The target is the bacterial endolytic peptidoglycan transglycosylase RlpA: MAPLVKQLDSEPPAKPDSSKVVKVLTGEASYYADSLHGRRTASGELYDKNKLTAAHRTLPFGTRARVTYLKTGKSVEVVINDRGPYHKKRIIDLSRKAAKKIGLIRAGHGKVKVEILE

The starting binder is a 120-residue nanobody: EVQLVESGGGLVKPGGSLRLSCAASGFTFSDYTMAWFRQAPGKEREFVSAIETDGSTDYADSVKGRFTISRDNAKNSLYLQMNSLRAEDTAVYYCAAFDDDSSAALSGYWGQGTLVTVSS

A model of the two together, with the target as the first chain:
């Protein structure tokens, strides 16, 4: 007697993002001053405080990264479109929108985890 | 208004030394992180070294132990001592200044650059 093949139905849906985490970094993050809105980034794109973007010293432009603020546990996905920061302890500078989503605005800077996505 | 003027570039043989200078004006020099970058032909501009307002220094791995960054706040001047030069150090070297309040690269002031050629 063959057993019934059970269909999944009780499984949660697959993650909408199938991206693989290929590297994890930790360090300090900050975010762009509002006065920089509309200035040209190192990638040639204009900085838009209302988009989800970030600066990193060496990651290729277009790299997707998930940034988690360790104090709040909140995360946001950003696209690298600029270079920097060039302060020793800082690893990433976020757009204002990205910083707001993770609750970083009031503190100004703080410790983050950065997961590089493929 | 803001000016960063590099000098000291030139032709040098491998193993030689050069000292770069950057004269700064138009901002409060002691409040800025100062840095050197370089750009070889056909390559993206790359970080070389930085010195923060508290004197903390940072170096790209490719130059550690060979290059020394320094600043003189009384003279509004930034320096890069380059020793044990190699062919891959050939590039235009740029002085840059970054406001401590604004850490993103796009907030930086940039000089026009000085050419360093390392060649037999």
């Amino acid at each position: 007697m063959a057993p019934l093949v059970k269909q999944l139905d009780s499984e949660p849906p697959a993650k909408p993002d199938s991206s693989k985490v290929v590297k994890v970094l930790t360090g300090e993050a900050s975010y762009y001053a509002d006065s920089l809105h509309g200035r040209r980034t190192a990638s040639g794109e204009l900085y838009d405080k209302n988009k989800l973007t970030a600066a990193h010293r060496t990651l290729p432009f277009g790299t997707r990264a998930r940034v988690t603020y360790l104090k709040t546990g909140k995360s946001v996905e950003v696209v690298i479109n600029d270079r920097g920061p060039y302060h020793k302890k800082r690893i990433i500078d976020l757009s204002r929108k990205a910083a707001k989503k993770i609750g970083l605005i009031r503190a100004g800077h703080g410790k983050v985890k950065v997961e590089i996505l493929e | 208004e803001v000016q960063l003027v590099e000098s000291g570039g030139g032709l040098v043989k491998p193993g030689g030394s050069l000292r770069l200078s950057c004269a700064a004006s138009g901002f409060t020099f002691s409040d800025y992180t100062m840095a050197w970058f370089r750009q070889a032909p056909g390559k993206e501009r790359e970080f070389v070294s930085a010195i923060e307002t508290d004197g903390s220094t940072d170096y790209a791995d490719s130059v550690k132990g060979r290059f020394t960054i320094s600043r003189d706040n009384a003279k509004n001047s930034l320096y890069l001592q380059m020793n044990s030069l190699r062919a891959e150090d050939t590039a235009v070297y740029y002085c840059a200044a970054f406001d401590d309040d604004s850490s993103a690269a796009l907030s930086g002031y940039w000089g026009q650059g000085t050419l360093v050629t390392v060649s037999s």

The site consists largely of loops. The binder's CDR3 lies against target Tyr32, Leu36 and Arg83, its CDR2 meets target Arg57, His87 and Lys88, and its Phe37, Phe47 and Phe98 gather around target Tyr86. Numbering is sequential along each chain, with no antibody scheme.

Every complex here is a computed model, and every binding outcome a prediction. Each step changes the parent sequence, meaning the best binder so far.

## Step 1: Position 102

Binder Ser102 only grazes target Leu36. Can I change serine 102 to methionine without worrying about losing binding?

Yes, predicted binding holds steady. Methionine rests against target Leu36, but this hydrophobic contact appears to add little, and the change is not kept.

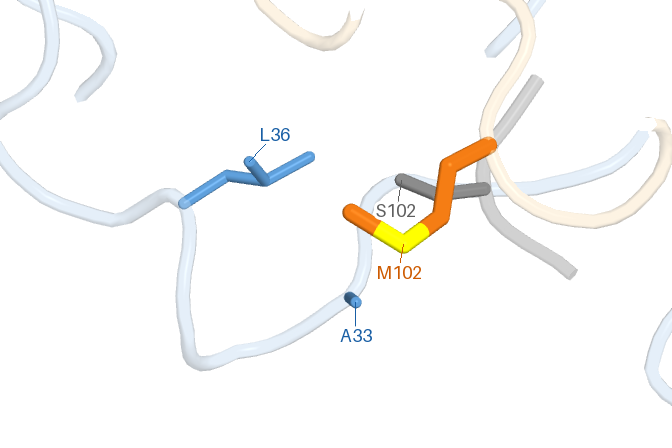
Serine 102 (gray) to methionine (orange), with target Ala33 and Leu36 in blue. In every panel, a dashed line is a polar contact in that particular model; the description keeps to bonds found in a majority of the models.

## Step 2: Position 105

Binder Ala105 lies against target Arg83, and their backbones share a hydrogen bond. Would alanine 105 to valine be preferred over the parent sequence?

No, neither is predicted to bind better. Valine retains those contacts and reaches target Tyr86, apparently to little effect. Alanine stays.

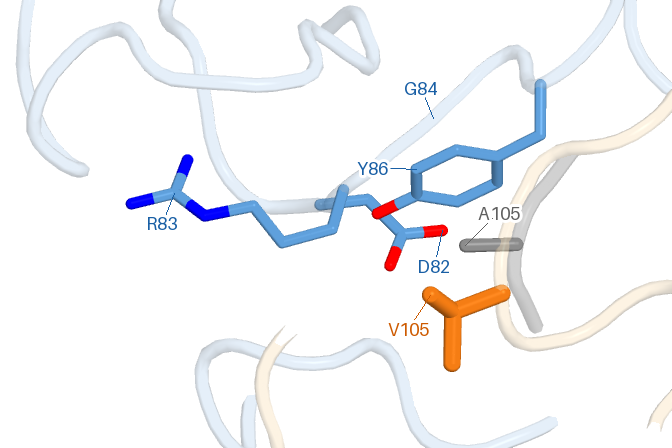
Alanine 105 to valine, beside target Arg83 and Tyr86.

## Step 3: Position 104

Binder Ala104 touches target Tyr32, and its backbone hydrogen-bonds to target Asp93. Does changing alanine 104 to valine damage the interface?

No, it is predicted to benefit binding, and valine joins the parent sequence. It sits against target Tyr32, Ala55 and Asp93. The branched side chain probably fills this space well enough to outweigh the lost hydrogen bond.

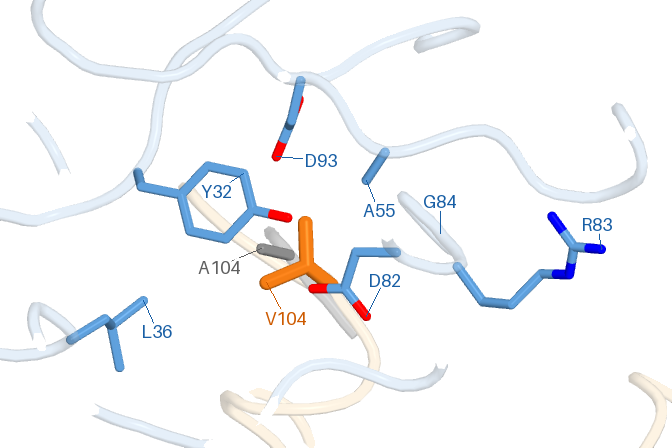
Alanine 104 to valine, among target Tyr32, Ala55 and Asp93.

## Step 4: Position 106

Binder Leu106 contacts target Tyr32, Leu36, Arg39, Arg40 and Thr41. Does leucine 106 to alanine make a poorer binder than the parent sequence?

No, the two are predicted to be equivalent, so leucine stays. Alanine still touches target Thr41, and its backbone hydrogen-bonds to target Arg39 and Asp82. These bonds may offset the lost packing.

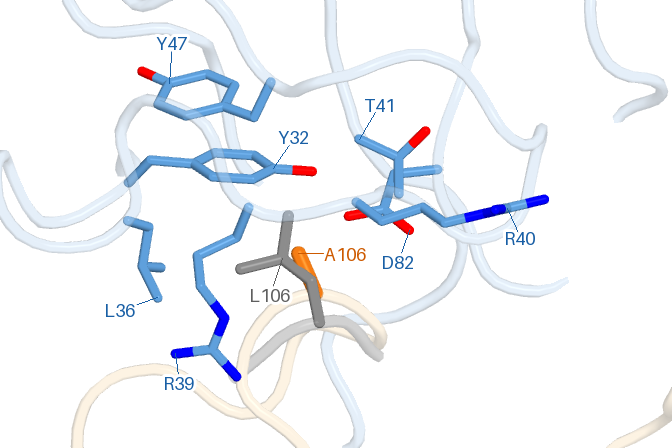
Leucine 106 to alanine, with target Leu36, Arg39, Thr41 and Asp82.

## Step 5: Position 33

Binder Thr33, in CDR1, brushes target Tyr86 and His87. Should I expect threonine 33 to valine to boost binding?

No, expect no change. Swapping the hydroxyl for a methyl brings closer contact with target His87, but seemingly too little to matter. Threonine stays.

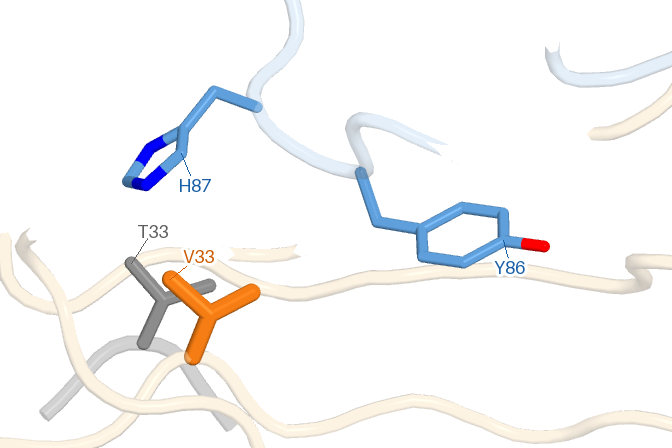
Threonine 33 to valine, near target Tyr86 and His87.

## Step 6: Positions 50 and 99

Binder Ala50, in CDR2, just reaches target Tyr86, while binder Asp99, in CDR3, has no lasting target contact. Can I order alanine 50 to isoleucine with aspartate 99 to serine without risking binding?

No, predicted binding drops, and both are discarded. Isoleucine presses against target Tyr86 and might crowd it, or the aspartate might have supported the shape of CDR3. The pairing leaves the cause open.

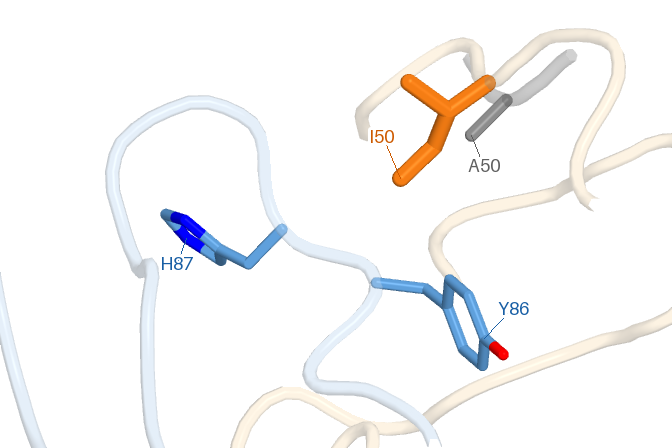
Alanine 50 to isoleucine, beside target Tyr86 and His87.

## Step 7: Positions 103 and 104

Binder Ser103 hydrogen-bonds to the backbone of target Tyr86 and His87, and binder Val104 meets target Tyr32, Ala55 and Asp93. Would serine 103 to isoleucine with valine 104 to tryptophan be preferred for engaging the target?

No, the parent sequence is predicted to bind far better and is retained. The variant cannot be placed reliably on the target. Two enlarged neighbours may simply not fit, though neither can be blamed individually.

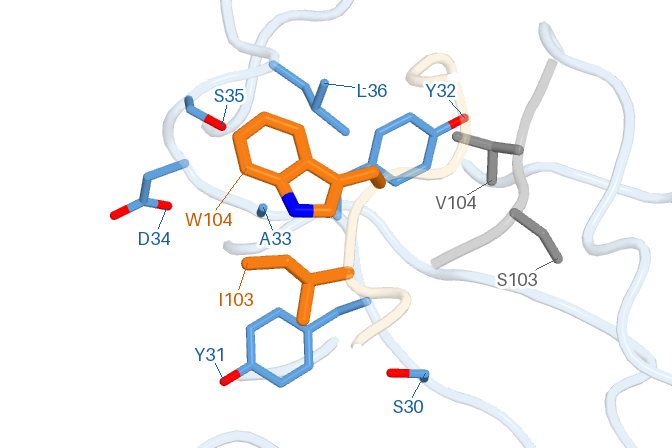
Serine 103 to isoleucine and valine 104 to tryptophan, overlaid on the parent's pose near target Tyr32 and Leu36.

## Step 8: Position 98

Binder Phe98, early in CDR3, leans on target Tyr86. Can you tell me whether phenylalanine 98 to proline damages the interface?

Yes, predicted binding suffers greatly, and phenylalanine stays. No dependable arrangement of the complex emerges. Proline removes the aromatic ring and constrains the backbone, either of which could unsettle the loop.

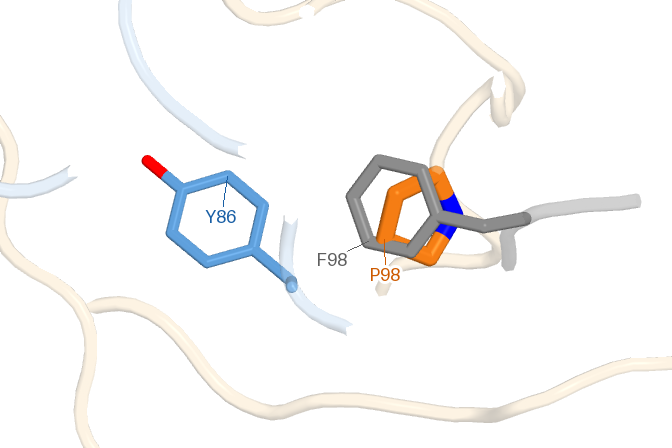
Phenylalanine 98 to proline, overlaid on the parent's pose beside target Tyr86.

## Step 9: Positions 52 and 105

Binder Glu52, in CDR2, hydrogen-bonds to the backbone of target Lys88, and binder Ala105 adjoins target Arg83. Does glutamate 52 to tyrosine with alanine 105 to tryptophan make a poorer binder?

No, it is predicted to be a better one, and both changes carry forward. Tyrosine lies against target His87 and Lys88. Tryptophan covers target Thr41, Ala42 and Arg83 while keeping the backbone bond to that arginine. Elsewhere, binder Asp54 gains a salt bridge to target Lys88, and binder Ser103 a hydrogen bond to target Arg90. The broad rings plausibly bury more surface, but this step cannot divide the credit.

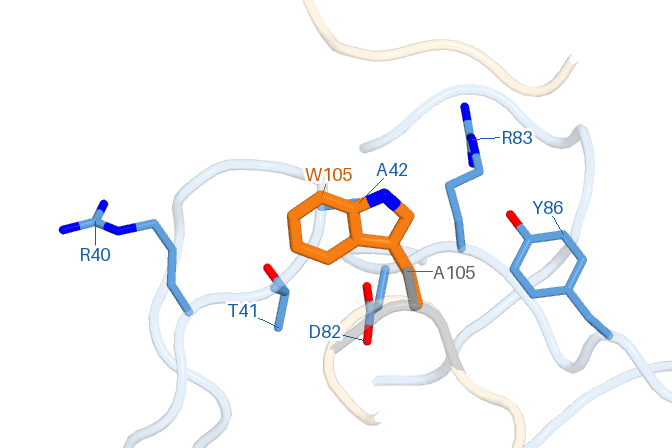
Alanine 105 to tryptophan, with target Thr41, Ala42 and Arg83.

## Step 10: Position 52

Binder Tyr52 now rests on target His87 and Lys88. Should I expect tyrosine 52 to aspartate to boost binding?

No, expect a decline, so tyrosine stays. Aspartate makes no persistent target contact. A negative charge looks attractive near lysine, but this side chain is probably too short to replace the ring's packing.

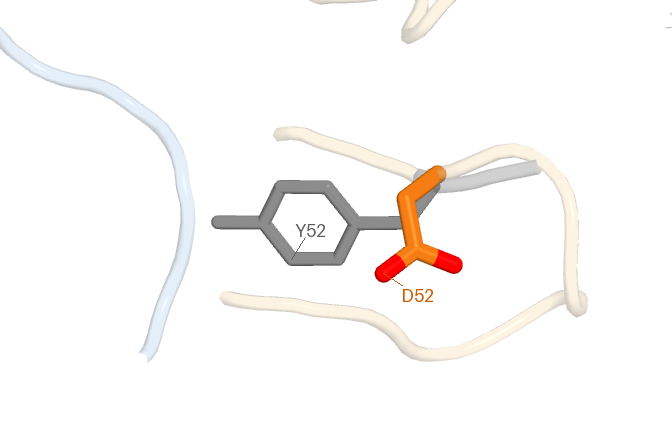
Tyrosine 52 to aspartate, with the parent overlaid on the new pose and no target residue drawn.

## Step 11: Positions 100 and 105

Binder Asp100 touches target His87 and bonds through its backbone to target Arg90, while binder Trp105 spans target Thr41, Ala42 and Arg83. Can I safely order aspartate 100 to threonine with tryptophan 105 to histidine?

No, binding is predicted to drop, and neither is kept. Both backbone hydrogen bonds survive, but threonine misses target His87 and the smaller histidine ring misses target Thr41. Either loss could contribute.

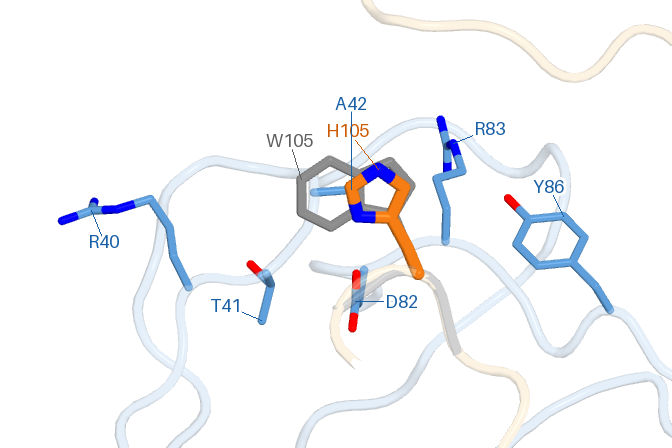
Tryptophan 105 to histidine, near target Thr41, Ala42 and Arg83.

## Step 12: Position 105

Binder Trp105 still covers target Thr41, Ala42 and Arg83. Would tryptophan 105 to valine, on its own, be preferred over the parent sequence?

No, the parent sequence is predicted to bind better and remains in place. Valine touches target Ala42, Arg83 and Tyr86 but not Thr41, and binder Leu106 loses contact with target Tyr47. This single change suggests that tryptophan's reach matters in its own right.

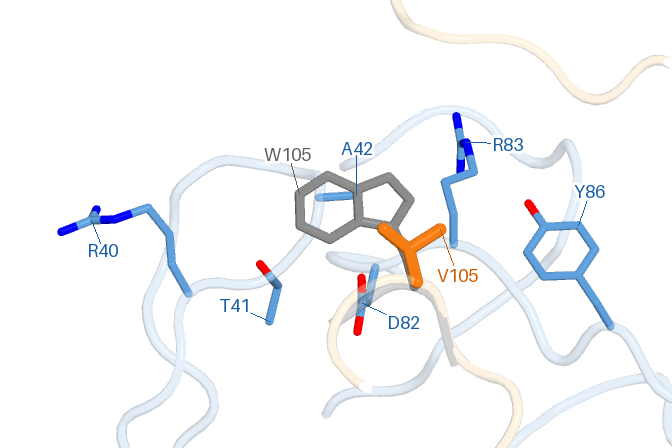
Tryptophan 105 to valine, with target Thr41, Ala42, Arg83 and Tyr86.

## Step 13: Positions 103 and 105

Binder Ser103 hydrogen-bonds to target Tyr86 and Arg90, and binder Trp105 lies across target Thr41, Ala42 and Arg83. Does serine 103 to tyrosine with tryptophan 105 to aspartate harm the interface?

Yes, predicted binding suffers severely, and the pair is dropped. The model gives no trustworthy placement from which to read contacts. Crowding at 103 and the exchange of a large ring for a charge at 105 are both plausible causes.

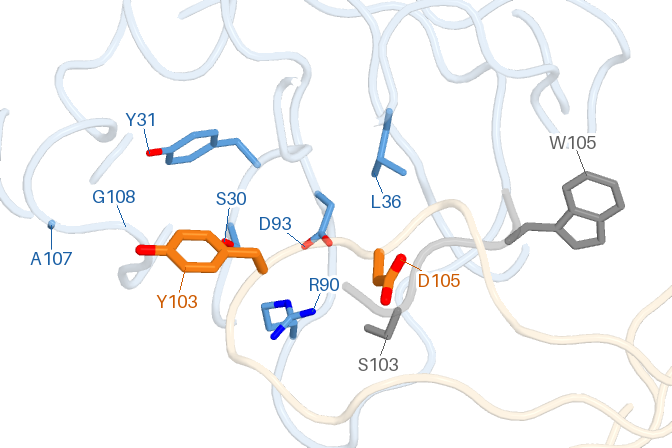
Serine 103 to tyrosine and tryptophan 105 to aspartate, overlaid on the parent's pose with target Tyr31, Leu36, Arg90 and Asp93.

## Step 14: Position 98

Binder Phe98 sets its ring against target Tyr86. Is the phenylalanine 98 to isoleucine variant a poorer binder than the parent sequence?

Yes, it is predicted to be far poorer and is set aside. Isoleucine still touches target Tyr86, and binder Asp101 even gains a backbone bond to target Arg90, so the contacts do not explain the loss. The flat aromatic shape may be what counts.

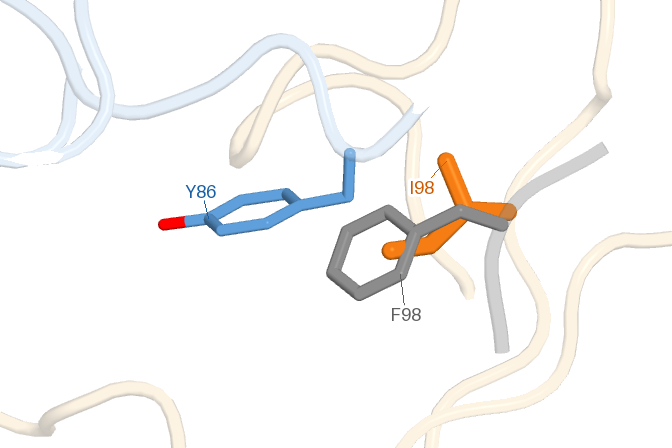
Phenylalanine 98 to isoleucine, beside target Tyr86.

## Step 15: Positions 103 and 106

Binder Ser103 engages target Pro85, Tyr86 and Arg90, while binder Leu106 sits in a patch including target Tyr32, Leu36 and Tyr47. Should I expect a boost from serine 103 to glycine with leucine 106 to phenylalanine?

No, expect binding to decline, so neither carries forward. Glycine keeps only the backbone pairing with target Tyr86, and phenylalanine trades target Tyr47 for Asp82. Binder Val104, Trp105 and Ser107 also lose packing, suggesting that added flexibility, added bulk or both shift the loop.

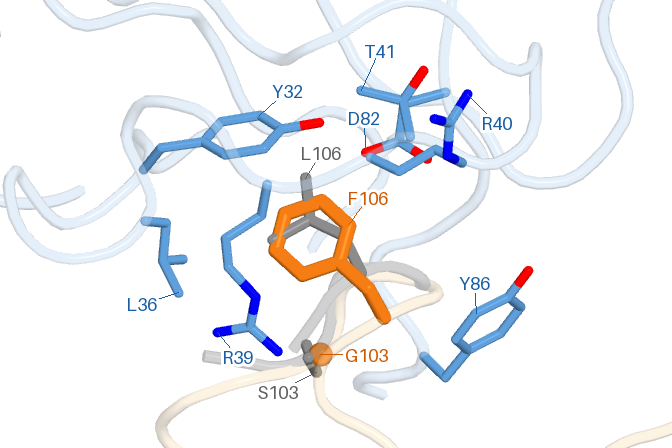
Serine 103 to glycine and leucine 106 to phenylalanine, with target Tyr32, Leu36, Asp82 and Tyr86.

## Step 16: Position 106

Binder Leu106, now next to Trp105, contacts target Tyr32, Leu36, Arg39, Arg40, Thr41 and Tyr47. Can I order leucine 106 to alanine in this setting without losing binding?

Yes, predicted binding improves, and alanine enters the parent sequence. As in step 4, it touches target Thr41 and forms backbone hydrogen bonds to target Arg39 and Asp82, so its contacts alone do not explain the different result. Perhaps a small residue lets the loop settle better once its neighbour is a bulky tryptophan.

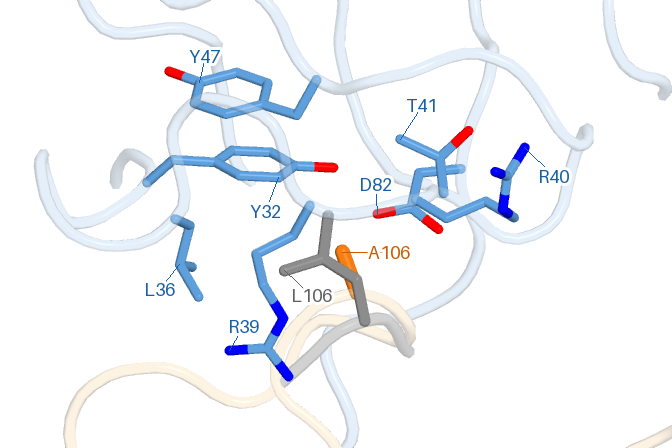
Leucine 106 to alanine, among target Arg39, Thr41, Tyr47 and Asp82.

## Step 17: Position 98

Binder Phe98 still meets target Tyr86. Would phenylalanine 98 to proline be preferred over the updated parent sequence?

No, the parent sequence is predicted to bind far better and stands. The variant again finds no convincing position on the target, suggesting that gains elsewhere cannot make up for the lost ring or the constrained backbone.

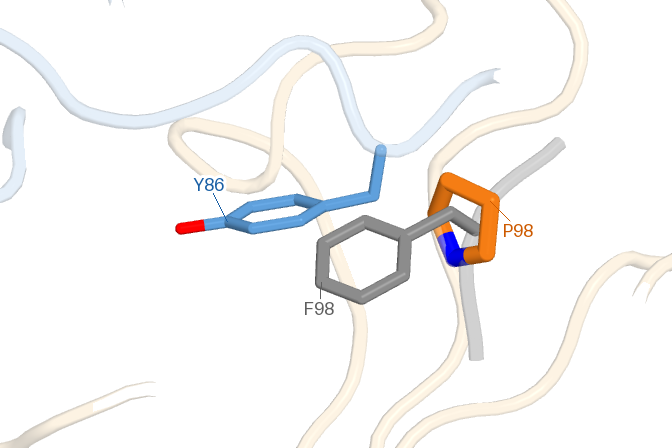
Phenylalanine 98 to proline, superimposed on the parent's pose with target Tyr86.

## Step 18: Position 107

Binder Ser107 lies against target Leu36. Can you tell me whether serine 107 to alanine damages the interface?

No, binding is predicted to hold. Alanine makes the same contact, so the hydroxyl seems dispensable. With nothing gained, serine stays.

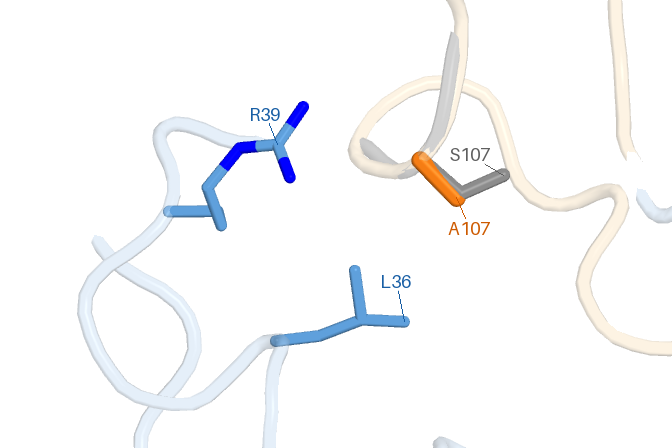
Serine 107 to alanine, near target Leu36 and Arg39.

## Step 19: Positions 53 and 103

Binder Thr53, in CDR2, has no regular target partner, while binder Ser103 hydrogen-bonds to target Tyr86 and Arg90. Does threonine 53 to aspartate with serine 103 to leucine make a poorer binder?

Yes, it is predicted to be poorer and is not kept. Aspartate also lacks a partner. Leucine touches target Tyr86 and His87 and preserves the backbone pairing, but loses serine's other hydrogen bonds, while binder Tyr52 lets go of target Arg57 and His87. The missing hydroxyl is a reasonable suspect, though it is not tested alone.

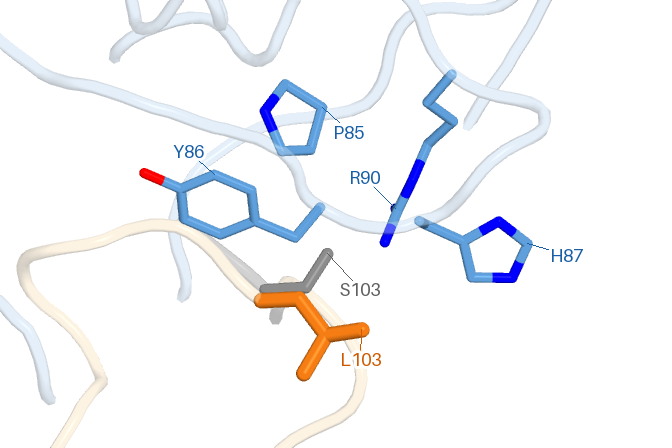
Serine 103 to leucine, with target Pro85, Tyr86, His87 and Arg90.

## The resulting design

The best design overall is: EVQLVESGGGLVKPGGSLRLSCAASGFTFSDYTMAWFRQAPGKEREFVSAIYTDGSTDYADSVKGRFTISRDNAKNSLYLQMNSLRAEDTAVYYCAAFDDDSSVWASGYWGQGTLVTVSS

It carries glutamate 52 to tyrosine, alanine 104 to valine, alanine 105 to tryptophan and leucine 106 to alanine, and is predicted to bind far better than the starting nanobody, with a confidently modelled interface.

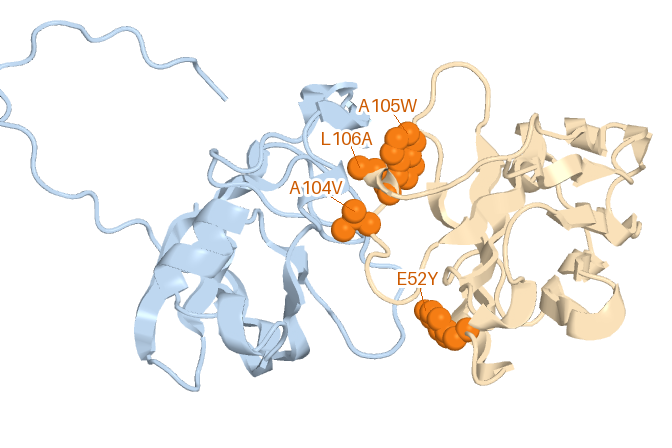
The whole final complex, with the target pale blue, the binder pale orange and the changed side chains as orange spheres.

The predictions favor aromatic side chains around target Tyr86, where binder Phe98 works alongside the framework's Phe37 and Phe47, although those two are never varied. In CDR2 they favor tyrosine at 52, reaching target His87 and Lys88, while binder Asp54 and Asp58 form salt bridges to target Lys88 and Arg57.

Along CDR3, they favor a particular run of sizes. Serine at 103 hydrogen-bonds to the backbone of target Tyr86 and to target Arg90. Valine at 104 fits against target Tyr32, Ala55 and Asp93, and tryptophan at 105 spreads over target Thr41, Ala42 and Arg83. With binder Tyr52 and Trp105 present, a small alanine is preferred at 106, its backbone bonding to target Arg39 and Asp82. The more hydrophobic residues tried at binder positions 33, 102 and 107 bring no predicted benefit.

The predictions argue against giving up the binder's ring at 98, putting a short acid at 52 or shrinking the tryptophan at 105. They also counsel caution about replacing its Ser103 or greatly enlarging its Val104, though that evidence comes only from paired changes.